A loop methionine, next to the lysine that carries biotin in this protein family, was the landmark of the site on the target, the biotin carboxyl carrier protein of acetyl-CoA carboxylase from Actinomycetes. Nearby lay proline-rich loops and several strand residues.

Target sequence: MADILSPLPGIFYRSPSPDKPAFAVPGDIITVGQTLGMVEIMKQFSEVRSDVAGTLVSFSVDDTGTVDPGDVIATITEA

The starting design was a helical minibinder of 67 residues: ENVTRADLREIARRVLKFTRRDERLLNAFFRRVERQFPDAIVDDLYDVFVEFDPRLRRKKEEYLARR

The predicted pose of the binder on its target:
């Protein structure tokens, strides 16, 4: 299992906008570099991408939740 | 709108609180912001970090050397 950590403080979003579907949901097959969400920092968005391939198990932060550096955002079972 | 000095201080405060014992996380933070934000913003951010922790002056000097 691999944890995807936030490198940035800010607000985590699971979708590109409230009206759009999430970038990924638990059960999805994830490829290296695939966007899992975004962190809003200093009024800009930074993508959170997986550095491993596998199956998305869960998110540890709610949509619109606050994150700080080192927080686990998501957990992936590596392929 | 525009990123203020107060915004930068809040960011620095949170980052130092949550990374101060893990140099790897601090380096990851700076690498991400250096890629994403203009040099002027990054320069100001480093100045704010040095205000909180003067030991970070070395990191600022390393950034200035590579930009």
């Amino acid at each position: 299992m691999a944890d995807i950590l936030s490198p940035l403080p800010g607000i985590f979003y699971r979708s590109p906008s409230p009206d759009k579907p999430a970038f990924a949901v638990p059960g999805d097959i994830i490829t290296v570099g695939q966007t899992l969400g975004m962190v809003e920092i200093m009024k800009q968005f930074s993508e959170v991408r997986s550095d491993v391939a596998g199956t998305l198990v869960s998110f540890s932060v709610d949509d619109t939740g606050t994150v700080d550096p080192g927080d686990v955002i998501a957990t992936i079972t590596e392929a | 709108e525009n990123v203020t000095r107060a915004d930068l201080r809040e960011i620095a405060r949170r980052v130092l609180k949550f990374t101060r014992r893990d140099e790897r996380l601090l380096n990851a933070f700076f690498r991400r912001v250096e890629r994403q934000f203009p040099d002027a913003i990054v320069d100001d951010l480093y100045d704010v970090f040095v205000e909180f922790d003067p030991r970070l002056r070395r990191k600022k000097e390393e950034y200035l050397a590579r930009r």

Its first helix lay against target P9, I41, M42, D68 and P69, while its second ran past target P7, L8 and the strand around S46. All structures and binding effects here were computed, and only experiments could confirm them. Each variant was compared with the baseline, the best design up to that point.

R32F replaced a helix 2 arginine that rested on target P7 and L8 and hydrogen-bonded to S46 and the E47 backbone. The variant scored below the baseline. It could not be placed on the target with confidence, perhaps because a phenyl ring cannot supply those hydrogen bonds.

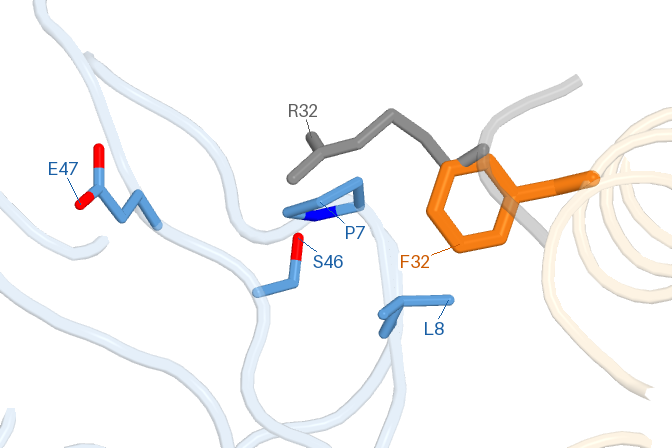
R32F is shown with the old side chain in gray, the new one in orange, and target P7, L8, S46 and E47 in blue. In every panel, a dashed line is a polar contact in that particular model; the discussion ignores those that don't recur across predictions.

F37Q changed a binder loop residue that lay against target I41, M42 and Q44. It underperformed in silico. No reliable complex emerged, and a flexible amide was probably a poor cover for this largely nonpolar patch.

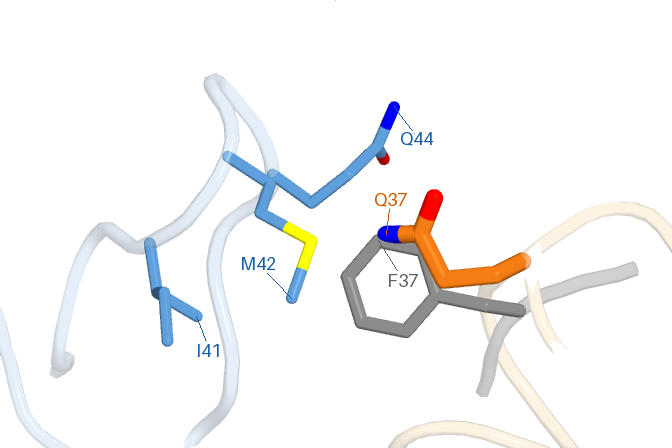
F37Q is shown with target I41, M42 and Q44.

Q36D altered a helix 2 glutamine that hydrogen-bonded to target S46 and the F45 backbone. The swap was predicted to boost binding and entered the baseline. Aspartate kept only the S46 bond, suggesting that a short, charged acceptor for that hydroxyl was worth more than the backbone contact.

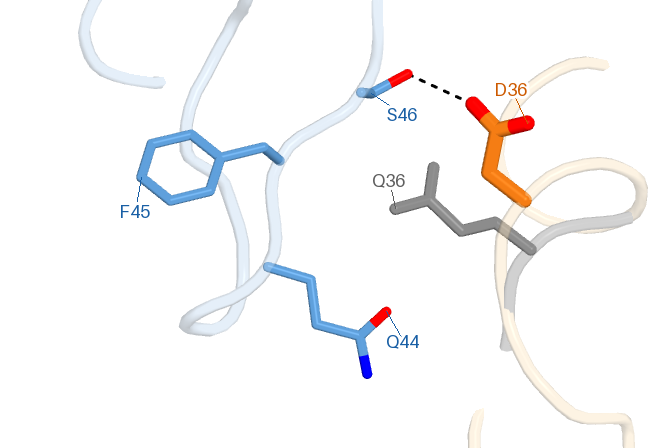
Q36D appears beside target Q44, F45 and S46.

R32Q returned to the arginine spanning target P7, L8, S46 and E47. This variant scored far above the baseline and replaced it. Glutamine retained the P7 and L8 packing and the E47 backbone bond, though not the S46 bond in this model. It may have served the same surface with less flexibility and no positive charge to bury.

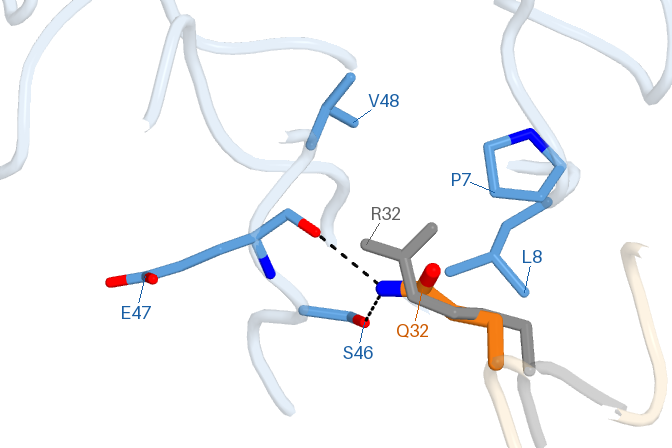
R32Q is drawn with target P7, L8, S46, E47 and V48.

F18A removed a helix 1 ring that leaned on target D68. The change was predicted to be advantageous and was carried forward. Alanine still touched D68, so the bulky ring may have been crowding the carboxylate or shielding it from water.

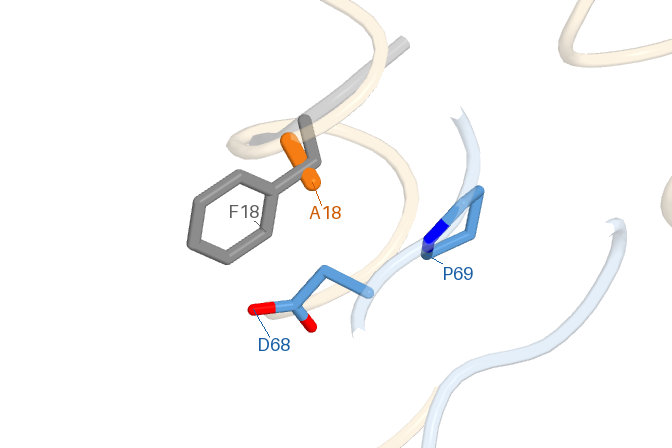
F18A is shown near target D68 and P69.

F37Y added a hydroxyl to the loop ring covering target I41, M42 and Q44. It scored below the baseline. Tyrosine stayed against M42 and Q44 but traded packing on I41 for a hydrogen bond to its backbone, apparently a poor exchange.

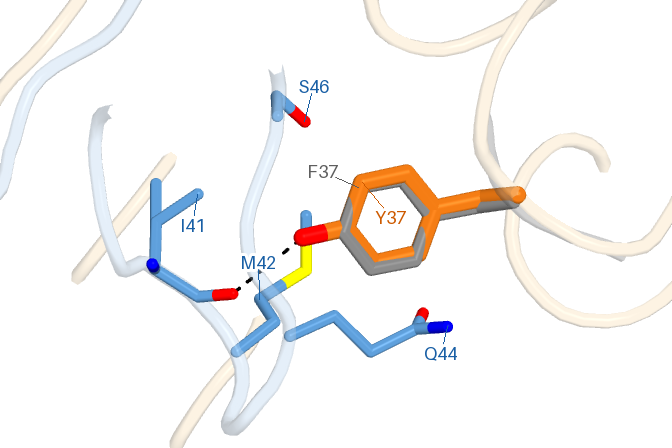
F37Y appears with target I41, M42, Q44 and S46.

L8M/F37W/P38S changed the binder's helix 1 leucine, which touched target M42, along with the same loop ring and a proline that grazed target Q44. The combination was predicted to be severely damaging. Tryptophan kept the ring's partners, but binder M8 only brushed M42 and S38 had no lasting contact. Binder D7 and Q32 gained packing on target M42 and S46 respectively, and binder A18 shifted from target D68 to P69. The binder may have been reseated, though no single swap could be blamed.

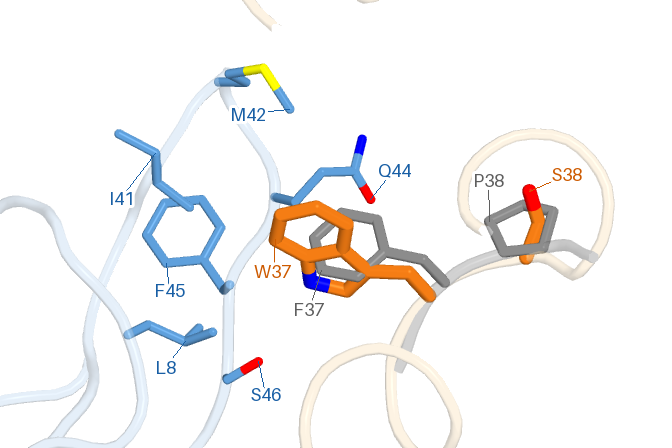
F37W and P38S are shown with target L8, I41, M42, Q44, F45 and S46.

I11V shortened a helix 1 residue sitting on target I41 and M42. It was predicted to be tolerated, with no clear gain, and the baseline stood. Valine held both contacts and binder L45 reached M42, so the extra methyl group seemed dispensable.

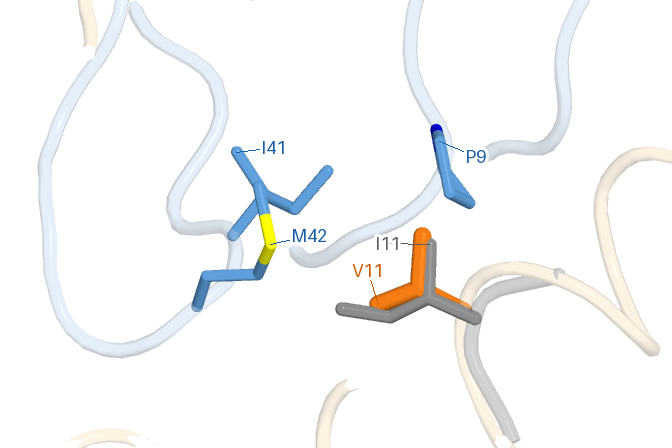
I11V is drawn beside target P9, I41 and M42.

F29T replaced the helix 2 ring lying over target L8 and P9. The variant underperformed badly in silico. Threonine lost that packing and hydrogen-bonded to the target P7 backbone, while contact with target P69 passed from binder V15 and T19 to A18 and L25. A polar bond probably could not repay the lost hydrophobic cover.

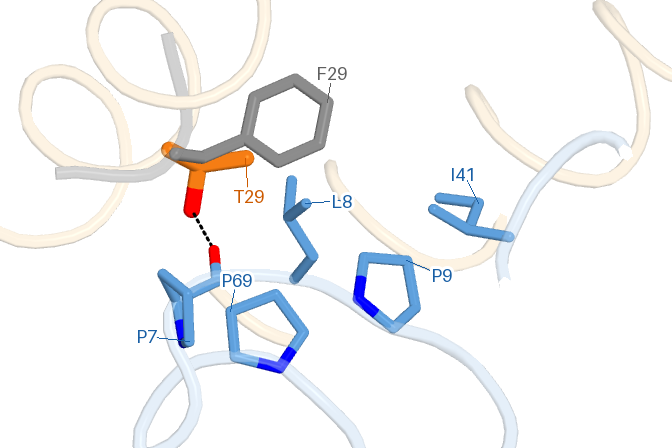
F29T is shown with target P7, L8, P9, I41 and P69.

E1R/I11V/D36N altered the binder's terminal glutamate on target K43, its isoleucine on I41 and M42, and its aspartate bonded to S46. It scored far below the baseline. Arginine scarcely reached K43, valine and asparagine kept their predecessors' contacts, and binder Q32 lost its bond to the target E47 backbone. Since I11V alone had been neutral, suspicion fell on the other swaps.

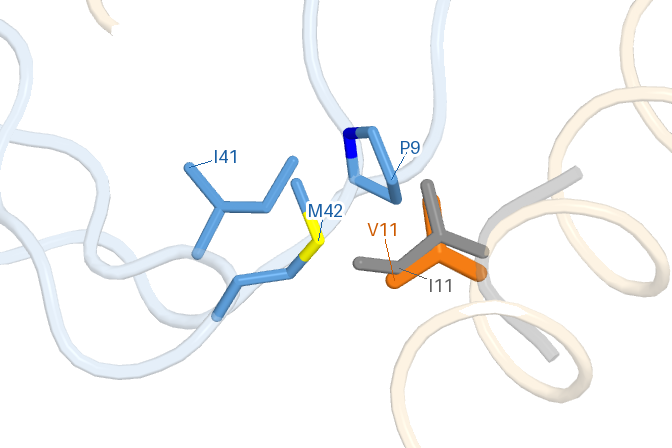
The I11V swap of this variant appears with target P9, I41 and M42.

E1S/I11V/R21G again changed the residues touching target K43, I41 and M42, plus a binder loop arginine with no stable target contact. It outperformed the baseline in silico, and all three swaps were kept. Valine stayed on I41 and M42, neither serine nor glycine engaged the target steadily, and binder T19 left target P69. These contacts did not explain the gain.

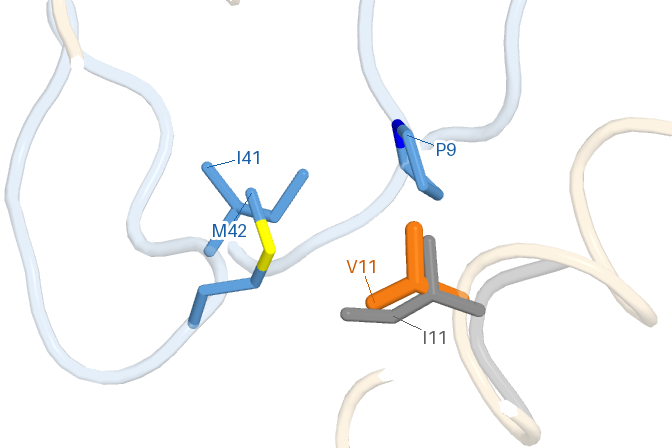
I11V is shown against target P9, I41 and M42.

D36Q restored glutamine in place of the aspartate bonded to target S46. This was predicted to diminish binding sharply. Glutamine both bonded to and pressed against S46, but binder Q32 lost its hold on the target E47 backbone, hinting that these helix 2 neighbours worked together.

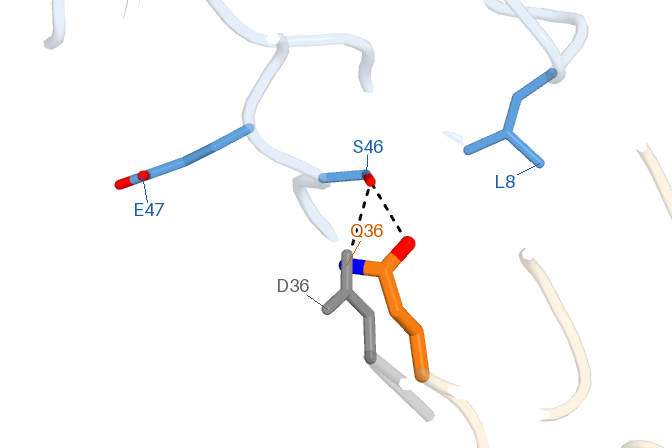
D36Q is drawn with target L8, S46 and E47.

D7I/R14E/D36N changed that same aspartate and two charged helix 1 residues. Binder D7 had formed a salt bridge with target K43, while R14 had paired with target D68, rested on P9 and bonded to the V67 backbone. The variant scored far below the baseline. Its model gave no trustworthy placement. Lost salt bridges and repulsion between the new glutamate and D68 were plausible causes, but could not be separated from D36N.

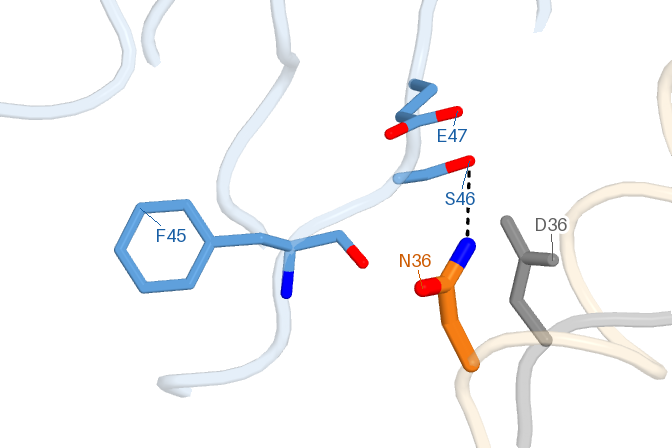
The D36N swap of this variant appears with target F45, S46 and E47.

D36N alone exchanged the carboxylate facing target S46 for an amide of similar size. It was predicted to be highly damaging. The S46 bond survived, yet binder Q32 again lost the target E47 backbone. Short length was evidently not enough, and this swap could have accounted for much of the loss in both combinations containing it.

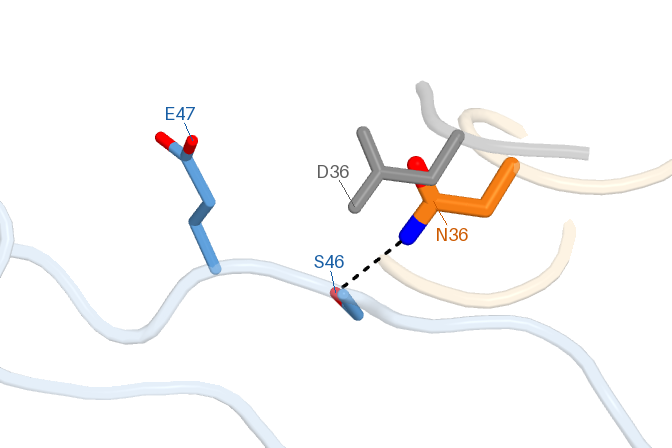
D36N is shown beside target S46 and E47.

Q32W replaced the glutamine that, in this baseline, touched target P7 and L8 and bonded to both S46 and the E47 backbone. The variant underperformed by a wide margin in silico. Tryptophan kept the packing but neither bond, which suggested, as phenylalanine had, that nonpolar contact alone was insufficient here.

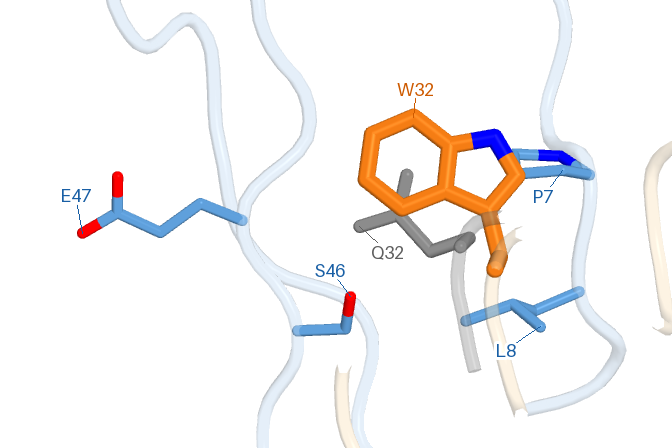
Q32W appears with target P7, L8, S46 and E47.

N2Y changed a residue near the binder's N terminus whose backbone hydrogen-bonded to target K43. It scored about level with the baseline and was not adopted. Tyrosine merely skimmed K43, so that peripheral bond probably contributed little.

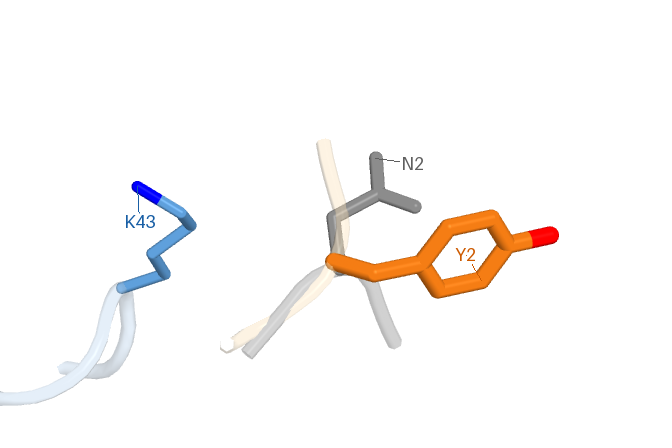
N2Y is drawn next to target K43.

D36H put an imidazole in place of the carboxylate bonded to target S46. Binding was predicted to diminish greatly. Histidine bonded to and lay against S46, but binder Q32 lost its bonds to target S46 and E47, and binder R14 came off target P9. Like the amides, a largely neutral ring seemed unable to support the surrounding polar network.

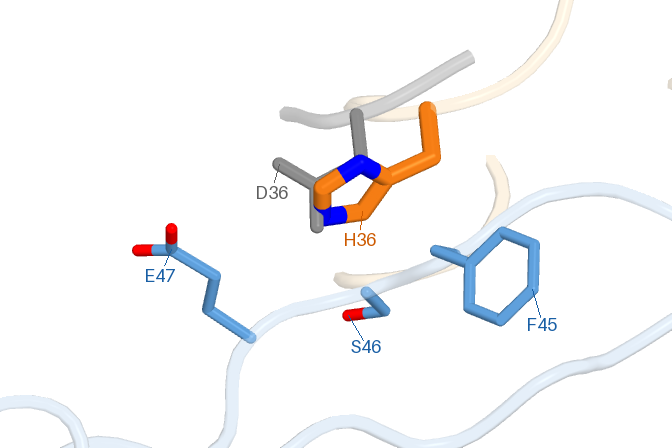
D36H is shown with target F45, S46 and E47.

The best design overall carried E1S/I11V/F18A/R21G/R32Q/Q36D, scored far above the start and had a confidently predicted interface: SNVTRADLREVARRVLKATRGDERLLNAFFRQVERDFPDAIVDDLYDVFVEFDPRLRRKKEEYLARR

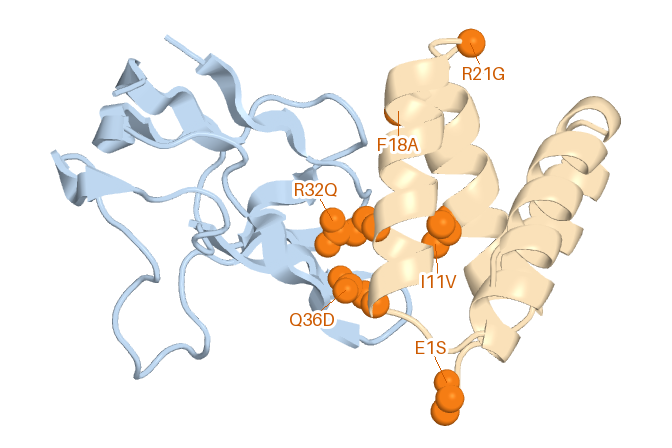
The final complex is shown with the target in pale blue, the binder in pale orange and the side chains that differ from the start as orange spheres.

The predictions favored a compact polar pair facing the target's S46 and E47 strand: aspartate at binder position 36 and glutamine at 32. They also favored phenylalanine at 29, over target L8 and P9, and at 37, over I41 and M42. In helix 1, alanine was preferred to phenylalanine at 18, beside target D68, and either valine or isoleucine served at 11. The salt bridges from binder D7 and R14 to target K43 and D68 looked worth keeping, although neither was tested alone. The changes to avoid, by these predictions, were an amide or histidine at 36, an aromatic ring or a return to arginine at 32, and more polar replacements for either interface phenylalanine, even when they offered a new hydrogen bond.